Interviewer: A histidine perches on the turn between two strands of our target, a DUF6624 domain-containing protein from Streptomyces, and a 63-residue minibinder is modelled against it.

The target sequence: MRELLAHEHPPAHQPDTTYTSGLSSPGPLNREVAALLCRLHQEGLTARTTRDRVPVKDELLTMVRWEQRATRELAQILHTYGWPGPAMVGDVAAEAAWWSVLMSDRYLDFQRFALHLLTEAVNHQRAPDRHLAYLTDRLLMHDGQPQLYGTQYVLLHDTTVHLHPVASLELLAERRHRAGLKHERRDADMHLLALTRGPLWGPRPASTLPASWRIR

The starting binder: MDDDDLDKVIDFAKRVQKRVKEIIKRYPGKLSDEGKDFLKFILENATFNFGRFDSGKAPFPFA

How do they meet?

Designer: The binder's first helix runs past that histidine, His157, and the target's Val54, Leu60 and Leu155, while its second reaches the target's Trp99 and Leu192. Every structure and change in binding here is computed, not measured. Each variant puts substitutions into the template, the best binder so far.

Interviewer: Take alanine 13 to tyrosine, arginine 19 to glutamine and arginine 26 to methionine. Ala13 rests on target Val54, Arg19 hydrogen-bonds to target Thr159 and Leu200, and Arg26 grazes target Pro199. Is this an upgrade?

Designer: No, a predicted downgrade. No reliable pose emerges. Tyrosine may be too bulky for alanine's space, but no one substitution can be blamed.

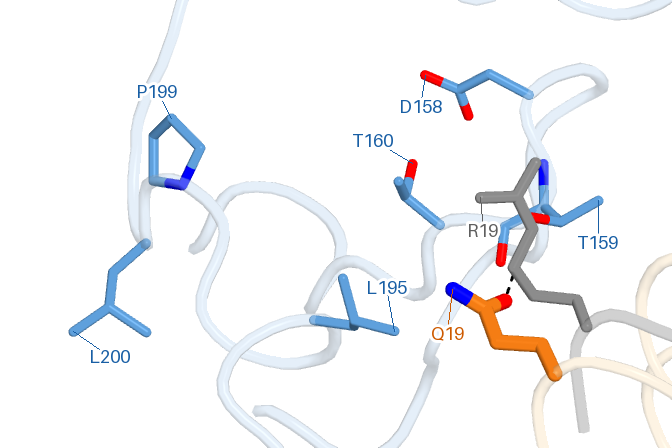
Arginine 19 to glutamine near target Thr159 and Leu200, with the old side chain gray, the new one orange and target residues blue. Throughout, dashed lines are the polar contacts of just the one model drawn; the discussion ignores those that don't recur across predictions.

Interviewer: Binder Ile10 lies against target Lys57 and Leu60. What does isoleucine 10 to phenylalanine do to binding?

Designer: It weakens predicted binding and leaves the binder's placement uncertain. A rigid ring probably fits poorly where the smaller, branched chain sits.

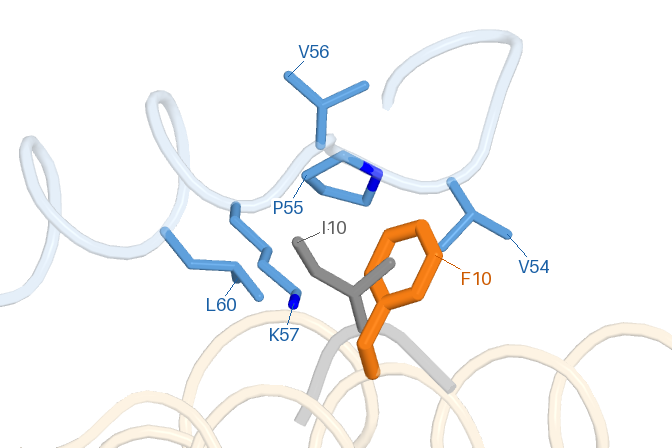
Isoleucine 10 to phenylalanine beside target Lys57 and Leu60.

Interviewer: Now arginine 19 to glutamine comes with glutamate 44 to aspartate and serine 55 to threonine. Glu44 brushes target Arg48 and Thr49; Ser55 has no steady partner. Should binding hold, rise or fall?

Designer: It is likely to hold. Gln19 keeps the hydrogen bond to target Thr159, and Asp44 makes new ones to target Thr50. Arginine's charge seems dispensable in this combination, but the template stays.

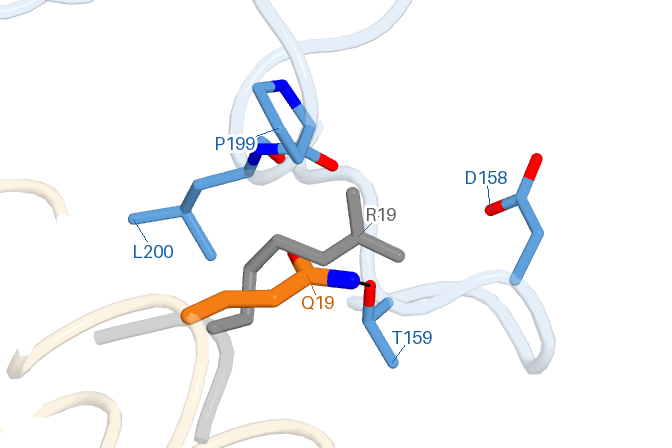
Arginine 19 to glutamine beside target Thr159 and Pro199.

Interviewer: In the first helix, binder Asp3 skims target Lys57, and Val16 meets target Leu155 and Thr159. Is aspartate 3 to tryptophan with valine 16 to tyrosine a gain-of-binding variant?

Designer: No, it is predicted to lose binding, with no dependable pose. Either large ring could crowd the helix against the target.

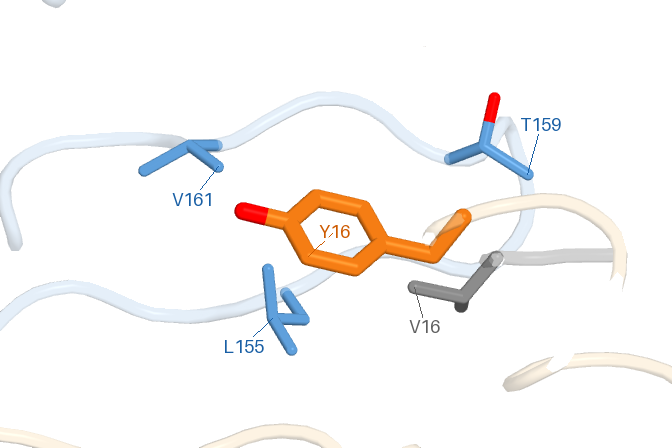
Valine 16 to tyrosine among target Leu155, Thr159 and Val161.

Interviewer: Does arginine 19 to lysine alone cost anything, given arginine's bonds to target Thr159 and Leu200?

Designer: No cost; modelled binding holds. Lys19 leans on target Thr159 without either hydrogen bond, suggesting those bonds contribute little. The template keeps arginine.

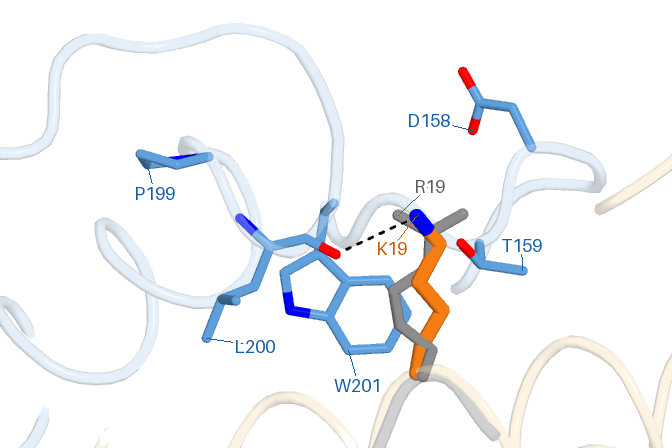
Arginine 19 to lysine near target Thr159 and Leu200.

Interviewer: The binder's C-terminal Ala63 has no stable contact. Is alanine 63 to proline an upgrade?

Designer: Yes, a predicted upgrade, and it enters the template. Pro63 only grazes target Tyr134, Arg176 and Arg186, while binder Ile10 picks up target Val56. Such light contacts explain little; proline may help by restricting the tail's backbone.

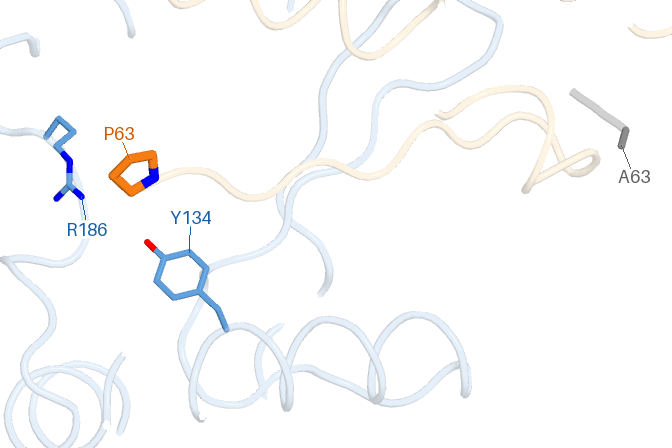
Alanine 63 to proline near target Tyr134 and Arg186, with the old binder overlaid on the new pose.

Interviewer: In the second helix, binder Gly35 just reaches target Asp189 and Leu192. What does glycine 35 to glutamine do?

Designer: Nothing notable; computed binding holds steady, and glycine stays. Gln35 finds no lasting partner, so its extra length apparently buys nothing.

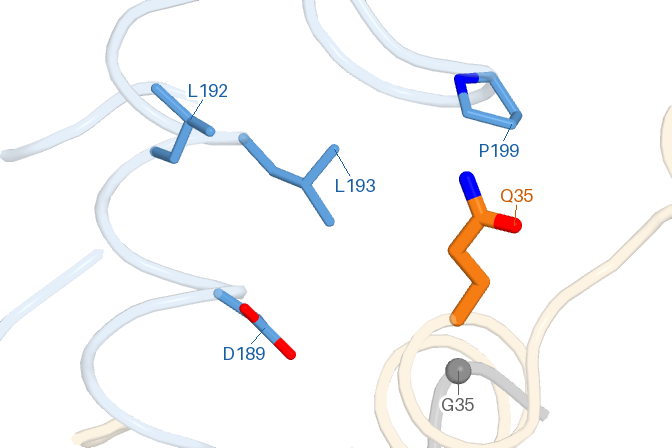
Glycine 35 to glutamine near target Asp189 and Leu192.

Interviewer: Consider glycine 56 to glutamate with phenylalanine 60 to serine. Gly56 skims target Leu155 through His157. Phe60, in the binder's strand, pairs backbones with target Tyr153 and packs against it and Val161. Is binding kept, gained or lost?

Designer: Likely lost. The pose shifts and neither new residue holds a contact. Removing the ring may unseat the strand, though replacing a flexible glycine could also matter.

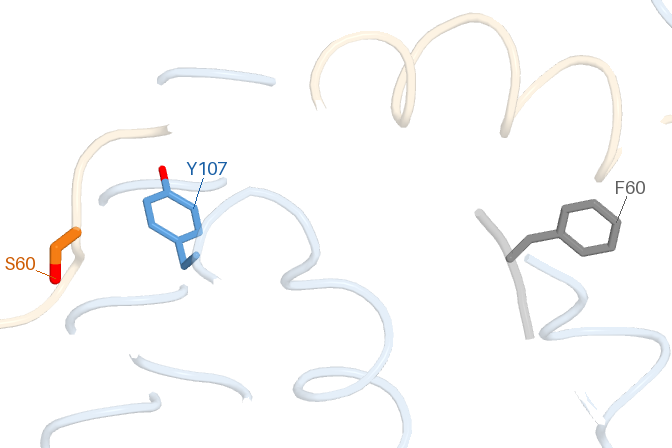
Phenylalanine 60 to serine with target Tyr107, the old binder overlaid on the new pose.

Interviewer: Binder Phe48, in the second helix, sits against target Ala47, Arg48 and Met63. Does phenylalanine 48 to lysine count as a gain?

Designer: No, the prediction is neutral, so phenylalanine stays. In a shifted pose, Lys48 touches target Arg48 and Met103 and forms a salt bridge with Asp105, though near the positive Arg138. The bridge may offset the lost ring.

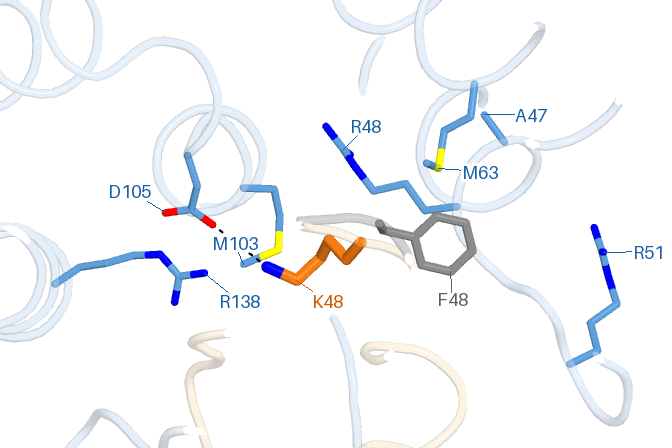
Phenylalanine 48 to lysine among target Arg48, Met103, Asp105 and Arg138.

Interviewer: Next come isoleucine 23 to methionine, glutamate 34 to aspartate and proline 63 to lysine. Ile23 touches target Leu200, Glu34 lies near the like-charged target Asp189, and Pro63 has its light contacts. Is there a cost?

Designer: Yes, predicted binding drops. Met23 meets target Leu195, Asp34 meets target Ala188, and Lys63 has no steady partner. The pose moves, and binder Ala58 loses its backbone bond to target Leu155. Losing proline is a plausible cause, but is not isolated.

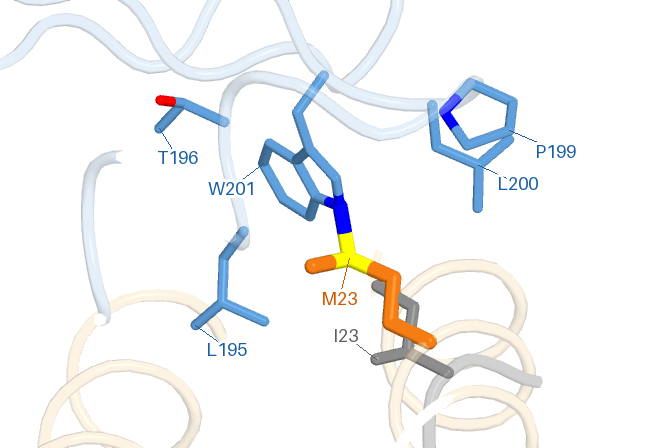
Isoleucine 23 to methionine near target Leu195 and Leu200.

Interviewer: The binder's loop residue Phe53 rests on target Asp105 and His142. Is phenylalanine 53 to leucine an upgrade?

Designer: More of a sidegrade in the prediction, and it is not carried forward. Leu53 retains only target Asp105, so reaching His142 seems optional.

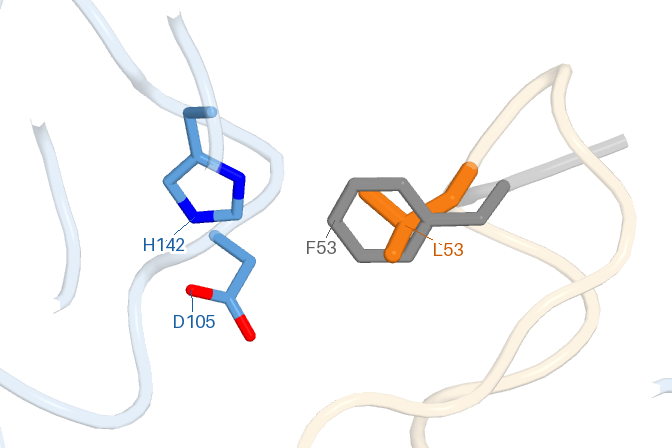
Phenylalanine 53 to leucine beside target Asp105 and His142.

Interviewer: Binder Arg19 now bonds to target Thr159 and Pro199, and Phe50 lies against target His157. What does arginine 19 to lysine with phenylalanine 50 to glutamate do?

Designer: It weakens modelled binding. Lys19 bonds to target Thr159, but Glu50 holds nothing and the pose shifts. Since lysine alone is neutral on the earlier template, suspicion falls on trading the ring for a carboxylate.

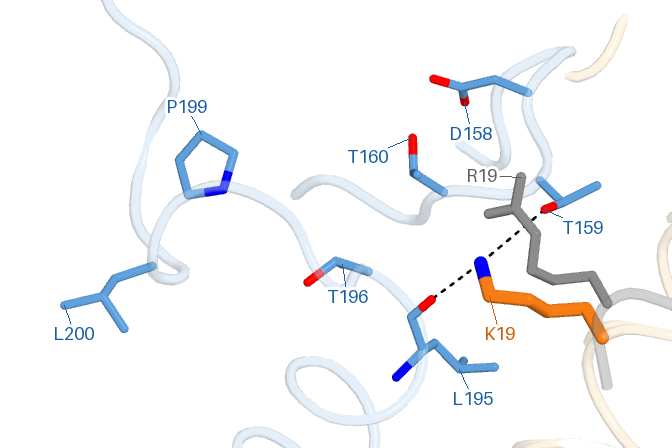
Arginine 19 to lysine near target Thr159, Pro199 and Leu200.

Interviewer: Take asparagine 45 to glutamine, phenylalanine 50 to tyrosine and lysine 57 to arginine. Asn45 has no steady contact, Phe50 meets target His157, and the binder's Lys57 lies across target Val154 and Leu156. Would binding hold, rise or fall?

Designer: It is likely to rise, and all three join the template. Tyr50 hydrogen-bonds to target His157, Arg57 keeps lysine's partners, and Gln45 stays unengaged. Adding a hydroxyl while keeping the ring could suit histidine, though the credit belongs to the group.

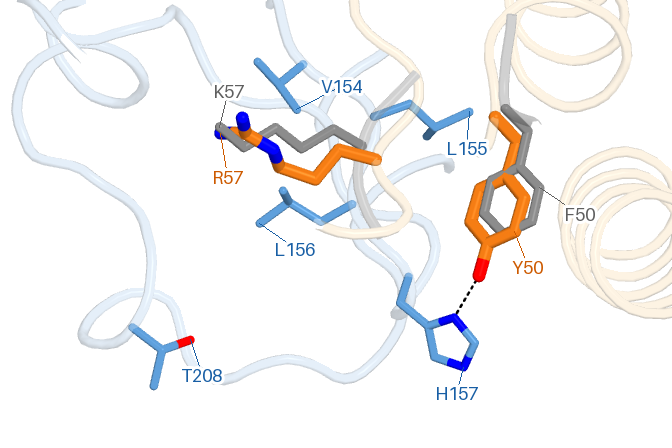
Lysine 57 to arginine and phenylalanine 50 to tyrosine near target Val154, Leu156 and His157.

Interviewer: Binder Phe12 nestles against target Leu155, Leu156 and His157. Is phenylalanine 12 to proline a gain-of-binding variant?

Designer: No, the predicted loss is large, and no trustworthy pose remains. Proline removes the ring and cannot donate a backbone hydrogen bond, so it probably disrupts both the packing and the first helix.

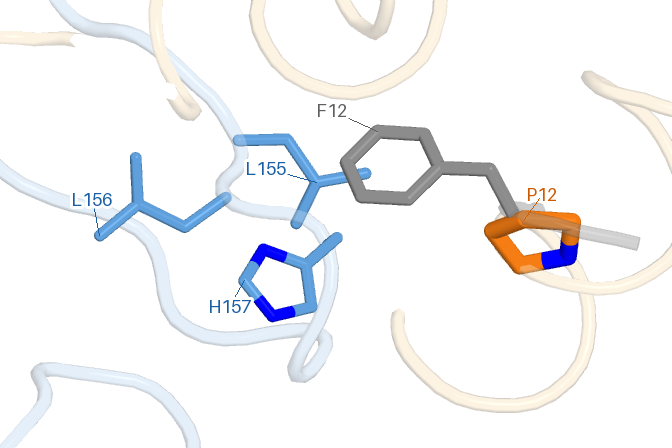
Phenylalanine 12 to proline beside target Leu155, Leu156 and His157.

Interviewer: Binder Phe60 still pairs with target Tyr153, and also touches Leu155 and Val161. Does phenylalanine 60 to glutamine cost anything?

Designer: Yes, computed binding falls. Gln60 has no stable contact, and the binder shifts. As with the serine variant, a polar side chain coincides with lost backbone pairing, suggesting that hydrophobic packing holds the strand in place.

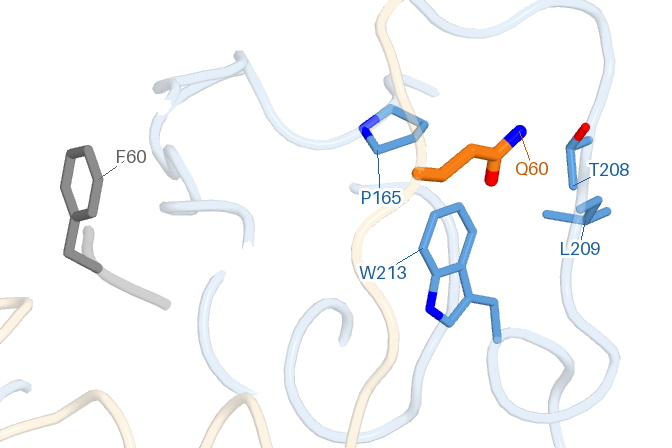
Phenylalanine 60 to glutamine with target Pro165, Leu209 and Trp213, the old binder overlaid on the new pose.

Interviewer: Binder Asp54 has no regular partner, while Phe62 pairs backbones with target Thr151 and rests on Tyr153. Is aspartate 54 to glycine with phenylalanine 62 to tyrosine an upgrade?

Designer: Yes, a predicted upgrade, and the template takes both. Tyr62 keeps those contacts and adds target Arg185. Gly54 remains unengaged, but binder Arg52 gains a salt bridge to target Asp105, and binder Phe53 reaches target Arg138. Glycine may let the loop settle, tyrosine may secure the tail, or both.

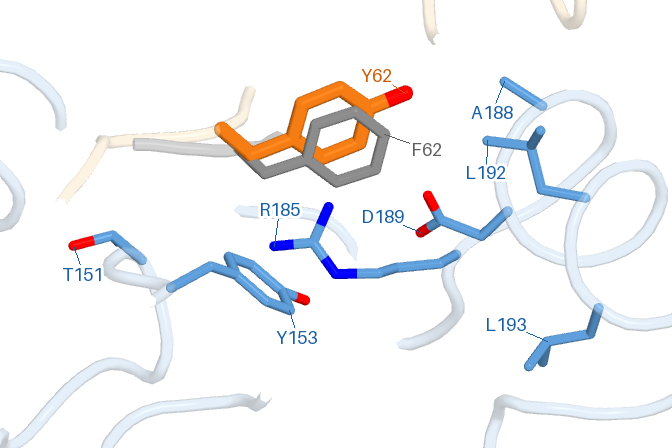
Phenylalanine 62 to tyrosine near target Thr151, Tyr153 and Arg185.

Interviewer: On this template, Phe12 still touches target Leu155 through His157. What does phenylalanine 12 to proline do here?

Designer: It greatly weakens predicted binding again. Pro12 keeps only target His157, and binder Arg15 loses its bond to that residue's backbone. This fits a need for the ring, a regular helix, or both.

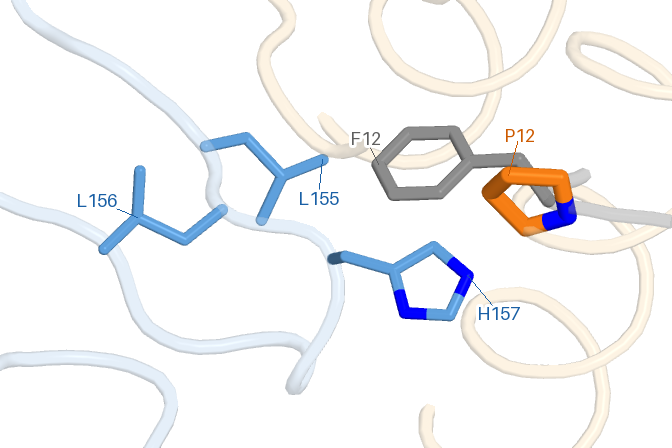
Phenylalanine 12 to proline with target Leu155, Leu156 and His157.

Interviewer: Binder Phe48 now contacts target Arg48 and Met63. Should phenylalanine 48 to isoleucine keep, gain or lose binding?

Designer: It is likely to lose binding. Ile48 keeps target Arg48 and makes a backbone hydrogen bond to target Arg106, but misses Met63. Since lysine is tolerated on an earlier template, reach may matter more here than hydrophobicity.

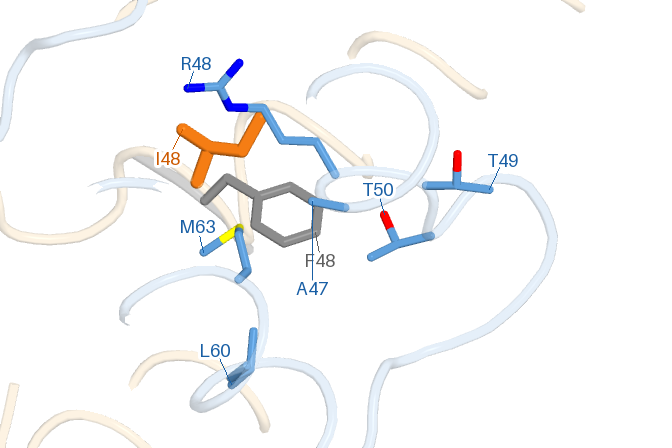
Phenylalanine 48 to isoleucine near target Arg48 and Met63.

Interviewer: Which design comes out best?

Designer: The template carrying Gln45, Tyr50, Gly54, Arg57, Tyr62 and Pro63. It is predicted to bind far better than the start, with a confidently modelled interface.

Its sequence: MDDDDLDKVIDFAKRVQKRVKEIIKRYPGKLSDEGKDFLKFILEQATFNYGRFGSGRAPFPYP

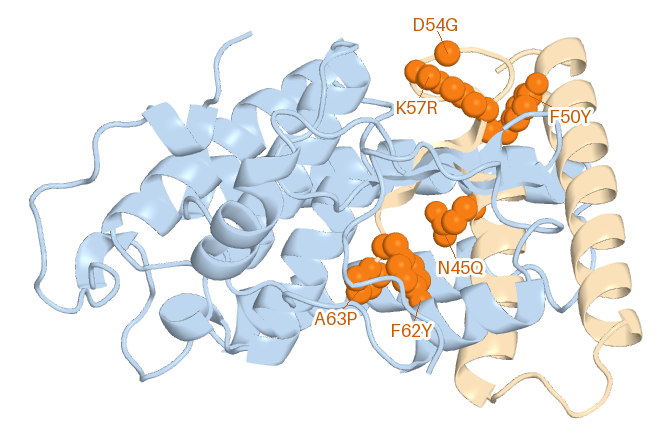
The final complex, with the target pale blue, the binder pale orange and side chains that differ from the start as orange spheres.

Interviewer: So what does this target want from a binder?

Designer: The predictions favor hydrophobic rings against the strands flanking its His157: binder Phe12 on target Leu155 and Leu156, and binder Phe60 on target Tyr153 and Val161, with backbone pairing alongside. They favor proline at binder position 63. Tyrosines at 50 and 62 and glycine at 54 also belong to improved variants, though none is tested alone.

Along the binder's first helix, they favor isoleucine at 10 and, less certainly, compact side chains at 13 and 16. Position 48 seems to need reach, while 19, 35 and 53 tolerate the alternatives tried. They disfavor proline at 12, polar replacements at 60, isoleucine at 48, and probably both glutamate at 50 and extra aromatic bulk on the first helix's contact face.